# A helical minibinder against a Symbiodinium sulfotransferase domain-containing protein

## The starting design

The starting design is a 69-residue minibinder with three helices, the first of which lies against a largely hydrophobic surface of the target, a sulfotransferase domain-containing protein from Symbiodinium.

Target sequence: MGERMFEGLWEVLGYNQYSVRTEPCYVKLDCRNWDSPVRFWFDFYSPEIHEEESRRAANRTLRLAGCVRNPLTMIASAYCYHHRGMEKWHPLFGRGEVVHMSPQVGLPYVAEQMTEMIENMTGLYEFERKDTLRIRYEIAVASSEGFDSEANRLLDFWLEGAQISPEDRQTALEGARIGDLHRHPGAQEPGHTNDADCEKTALRAAFAMPAPLLAKYQSFARRLGYPYTAEELLGTV

Starting binder: SALKRLVMAVALFFLRMLYMMSGFMFPPGFAEDGEDFYDERQRERGQDPDEIDLENFREDFEELVREYQ

Along helix 1, binder L6, V7 and V10 rest on target helices around W158, L159 and A172. Binder F13, M17 and M21 follow the target strand from A65 to V68, while binder F14 sits among target I135, F147, A151, L154 and A176. The loop after helix 1 meets target Y81, H82 and H90, and helix 3 leans on target I178.

Structures and binding effects alike are computed, with a model scoring each interface and nothing measured. Each design is compared with the reference, the best design so far.

## Helix 1 and the following loop

L6N/R16Y/F24H is computed to be unfavorable. Binder L6 packs against target L159 and A172, whereas N6 leaves them and hydrogen-bonds to target Y15. Binder Y16 packs on target F6 and F42, and H24 keeps target Y81 but loses H192. A polar amide probably suits the leucine's hydrophobic site poorly, but the binder adopts a different pose and no swap can be singled out.

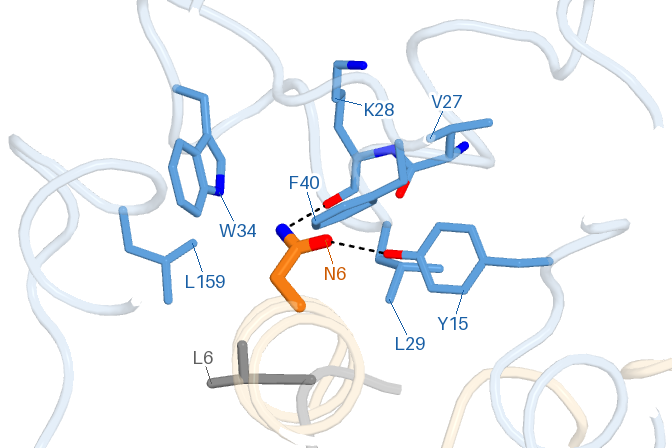
L6N near target Y15, F40 and L159, with the old side chain gray, the new one orange and target residues blue. The close-ups each come from a single predicted structure, whose polar contacts are dashed; the text counts only contacts that most of the models share.

S22D/F24Y/M25H is predicted to be harmless, and the reference stays. Binder D22 turns a hydrogen bond with target R69 into a salt bridge, but lies near the like charge of target E199, which may offset the gain. Binder Y24 keeps target Y81 and H192 and adds E87, while H25 retains target H90 and P91 but loses W89.

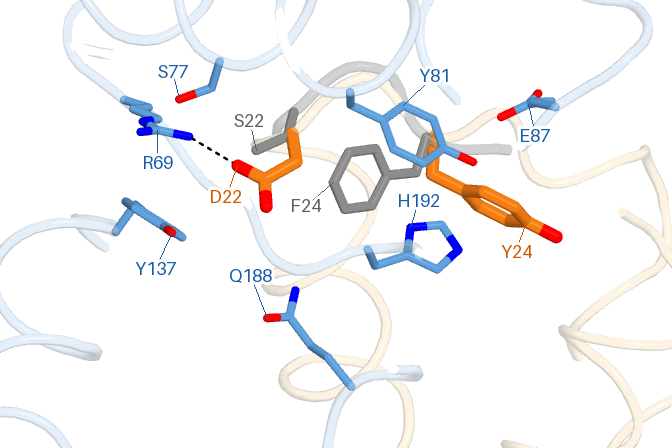
S22D and F24Y with target R69, Y81, E87 and H192.

With L3S/L15I/F57Y, predicted binding is much weaker. Binder S3 hydrogen-bonds to target D168, where leucine packs. Binder L15 and F57 both rest on target I178, but I15 moves to target A176 and G179, and Y57 has no stable partner. Uncovering the hydrophobic I178 may contribute, although the whole pose changes.

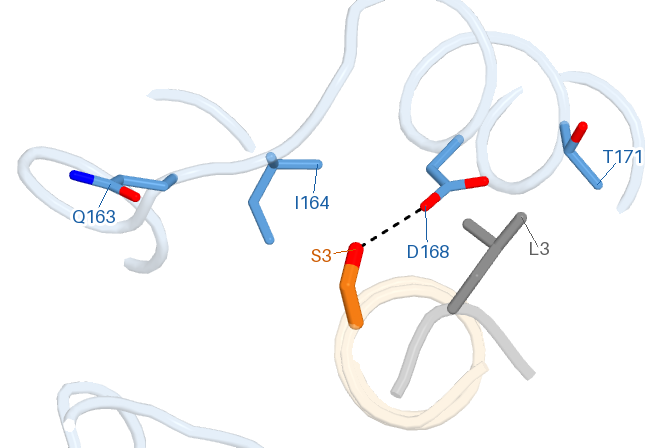
L3S beside target I164, D168 and T171.

## The faces toward target W158 and I178

A9R/A11K/E62Y is inferior by the score. Binder R9 reaches target F40, K11 adds target G175 to the alanine's contact with I178, and Y62 finds target F44. The pose shifts, however, and binder V10 loses target A172. Long, charged side chains may fit poorly where the alanines face nonpolar surface, though neither is tested alone.

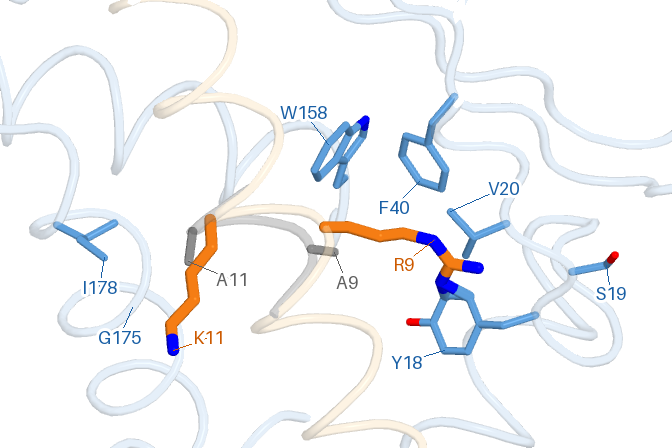
A9R and A11K with target F40, W158, G175 and I178.

L3F/L6M/F13W leaves predicted binding about the same and is not kept. Binder W13 retains the phenylalanine's partners, adds target F42 and hydrogen-bonds to the backbone of target A65. Binder M6 extends to target F6 and F40, and F3 to target T171. Meanwhile binder V10 loses target A172 and binder M17 loses target Y137, so the extra bulk seems to redistribute packing without improving it.

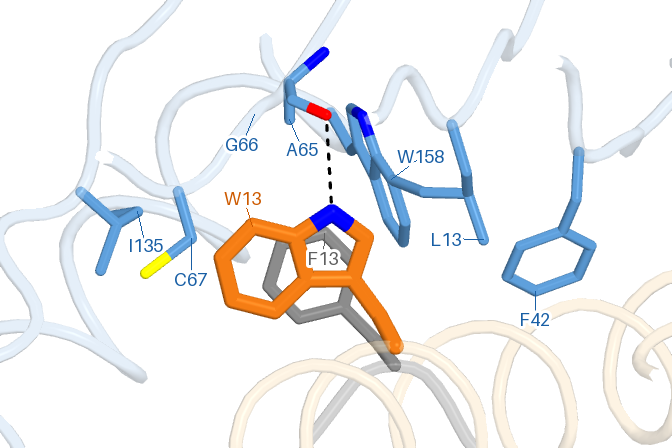
F13W among target F42, A65, C67, I135 and W158.

## The edges near target R69 and I178

S22Q alone is computed to be neutral, so the reference is unchanged. In a shifted pose, the longer side chain hydrogen-bonds to target Y137 instead of R69. This polar site appears to accept either partner.

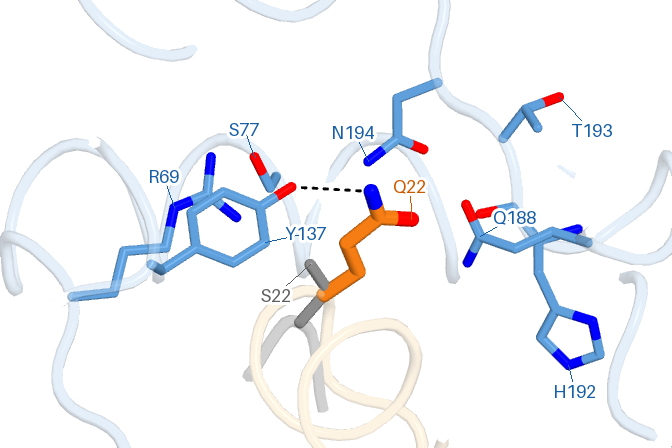
S22Q with target R69, S77 and Y137.

R58L also makes no clear difference by the score and is set aside. Binder R58 packs on target I178, while the shorter leucine only grazes I178 and H184. This helix 3 contact therefore seems dispensable.

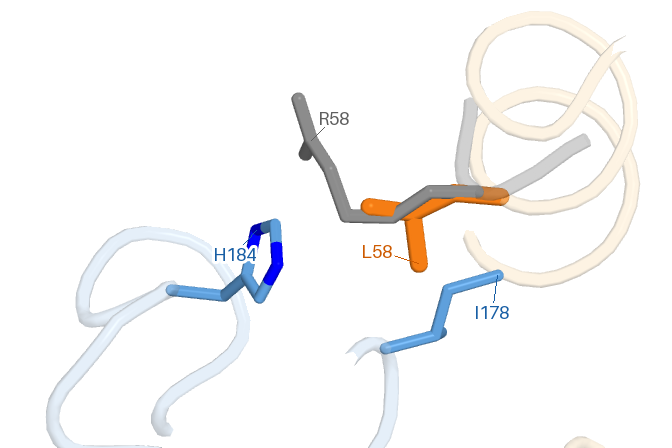
R58L beside target I178 and H184.

## The hydrophobic face of helix 1

L6I/V10K/A31T is predicted to be very harmful. The model cannot place the binder with confidence, so there are no new contacts to interpret. In the reference, binder V10 packs among target W158, A172 and A176, L6 lies next to it, and A31 has no steady target partner. Putting a lysine charge in the valine's hydrophobic site is the likeliest cause, but that remains an inference.

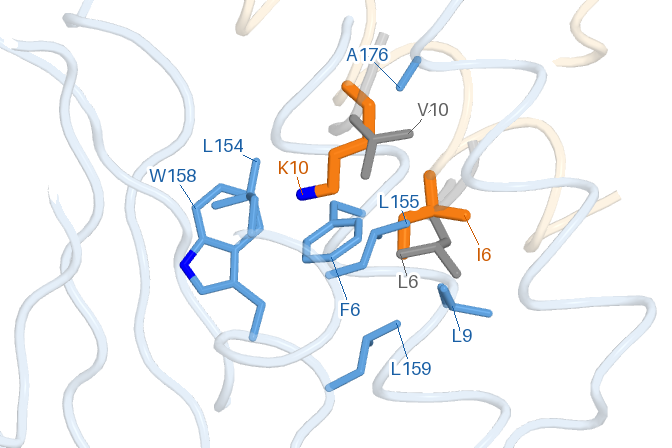
V10K and L6I with target L155, W158, L159 and A176.

R5E/F13H/Q69F is far inferior by the score. In a different pose, binder H13 leaves the pocket formed by target A65 to C67, I135, L154 and W158, and lies on F40 and F42. Binder F69 gives up the glutamine's hydrogen bond to target Y81 and packs on F42, while position 5 still has no stable contact. The smaller, more polar histidine may be unable to hold a pocket that accommodates phenylalanine and tryptophan.

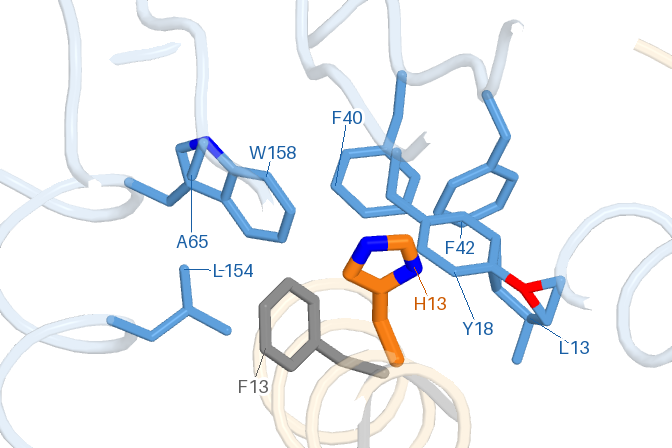
F13H with target F40, F42, A65, L154 and W158.

Predicted binding is weaker for A2S/V7L/Y19F. Binder V7 sits on target T171 and A172, whereas L7 meets G175. Binder F19, lacking the tyrosine hydroxyl, loses target H192, and position 2 remains without a steady partner. The larger leucine may nudge the helix, since binder V10 also loses target A172, but the swaps cannot be separated.

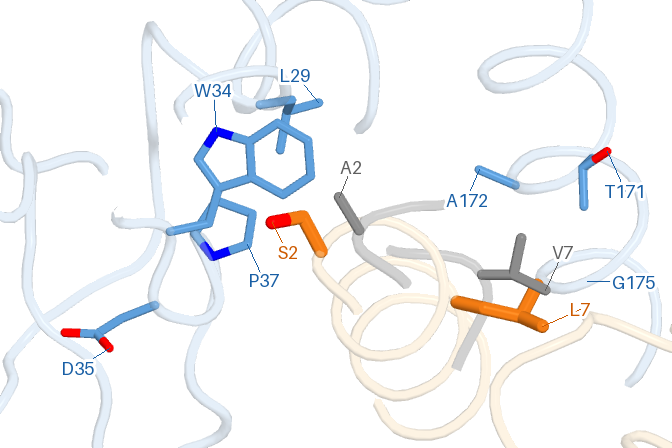
A2S and V7L with target L29, T171, A172 and G175.

## The target F42 flank and the F147 pocket

R16M is computed to be favorable and becomes the reference. Binder R16 only brushes target F42, while methionine packs against it. Binder L6 also gains target F6, F13 gains target Y15, and M20 gains target Q17. A flexible, uncharged side chain plausibly suits this aromatic surface better than arginine. Tyrosine also reaches F42 in an earlier, inferior design, but its companion swaps obscure its own effect.

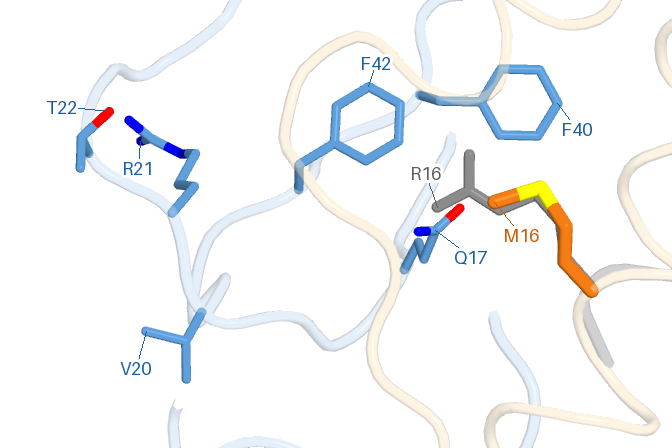
R16M with target Q17, F40 and F42.

F14M is predicted to be harmless but brings no gain, and is not carried forward. Binder M14 keeps target F147, A151 and A176 while losing I135 and L154. Nearby, binder F13 gains target F42 and L15 gains target G179. The pocket appears to need hydrophobic filling more than an aromatic ring.

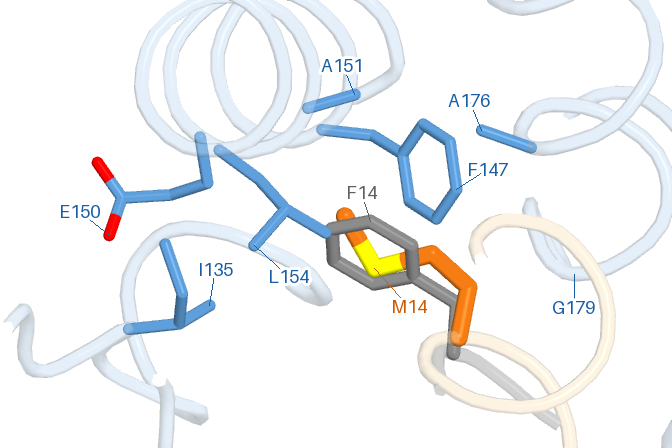
F14M among target I135, F147, A151, L154 and A176.

## The two ends and middle of helix 1

R5S/S22Q/G34M is superior by the score, and all three swaps join R16M in the reference. Binder S5 packs on target F40, where arginine has no stable contact, and binder M20 gains target N16. Position 22 only skims the area around target R69 before and after, and M34 in helix 2 has no steady target contact. Since S22Q alone is neutral on the earlier reference, the gain may come from a closer fit at position 5 or from methionine stabilizing helix 2. The contacts do not settle which.

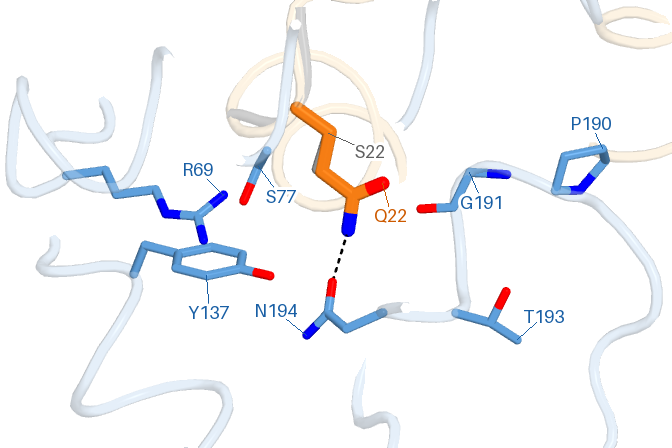
S22Q with target R69, Y137, T193 and N194.

L12M/L15F/M17R is computed to be unfavorable. Binder M12 and F15 keep the leucines' partners, target F42 and I178 respectively. Binder R17 retains target C67 and hydrogen-bonds to the backbone of target G179, but loses the methionine's packing on Y137 and A140. That bond may not repay the cost of placing a charge in a mostly nonpolar site.

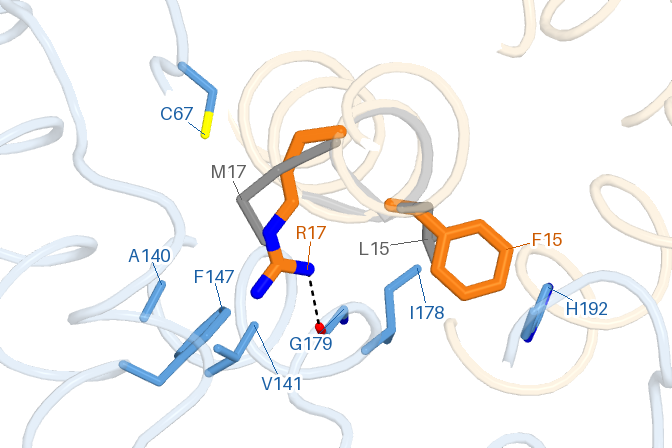
M17R and L15F with target C67, A140, I178 and G179.

With L3R/M20A/Q22E, predicted binding is essentially unchanged, and the reference stands. Binder R3 forms a salt bridge with target D168. Binder E22 forms one with target R69 and hydrogen-bonds to Y137 and N194, but like D22 it sits near target E199. Binder A20 gives up most of the methionine's contact with target N16. Repulsion and lost packing may cancel the polar gains.

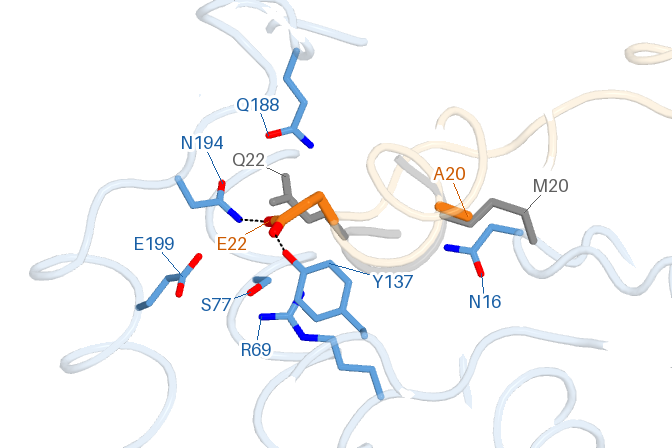
Q22E and M20A with target N16, R69, Y137, N194 and E199.

## The final design

The best design carries R5S/R16M/S22Q/G34M. It is far superior to the start by the score, and its interface is predicted with confidence.

Final binder: SALKSLVMAVALFFLMMLYMMQGFMFPPGFAEDMEDFYDERQRERGQDPDEIDLENFREDFEELVREYQ

Helix 1 keeps its original hydrophobic core. Binder S5 and A9 now pack on target F40, and binder L12, M16 and A31 on target F42. In helix 3, binder R66 forms a salt bridge with target E189, although binder E62 lies near that same negative charge.

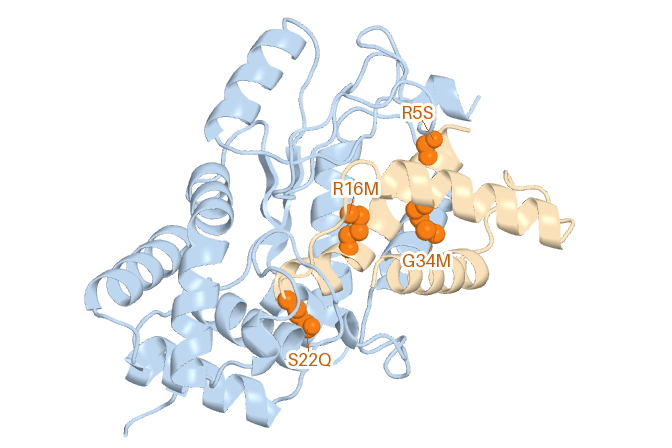
The final complex, with the target pale blue, the binder pale orange and side chains that differ from the start as orange spheres.

## What this target wants

The predictions favor a helix with an unbroken hydrophobic face, carried by binder positions 6, 10, 13, 14, 17 and 21. They accept leucine or methionine at 6, phenylalanine or tryptophan at 13, and phenylalanine or methionine at 14. Valine at 10 and methionine at 17 and 21 are worth retaining, though 21 is never varied. The clearest single gain is methionine at 16 against target F42. Compact residues at 7, 9 and 11, and continued cover for target I178 from 15, are common to the favored designs.

The predictions argue against charged or polar residues at 6, 10, 13 and 17, and against long cationic ones at 9 and 11. Each warning rests on designs with several swaps and is provisional. Positions 3, 22 and 58 appear more permissive, and designs adding salt bridges to target D168 or R69 show no net predicted benefit.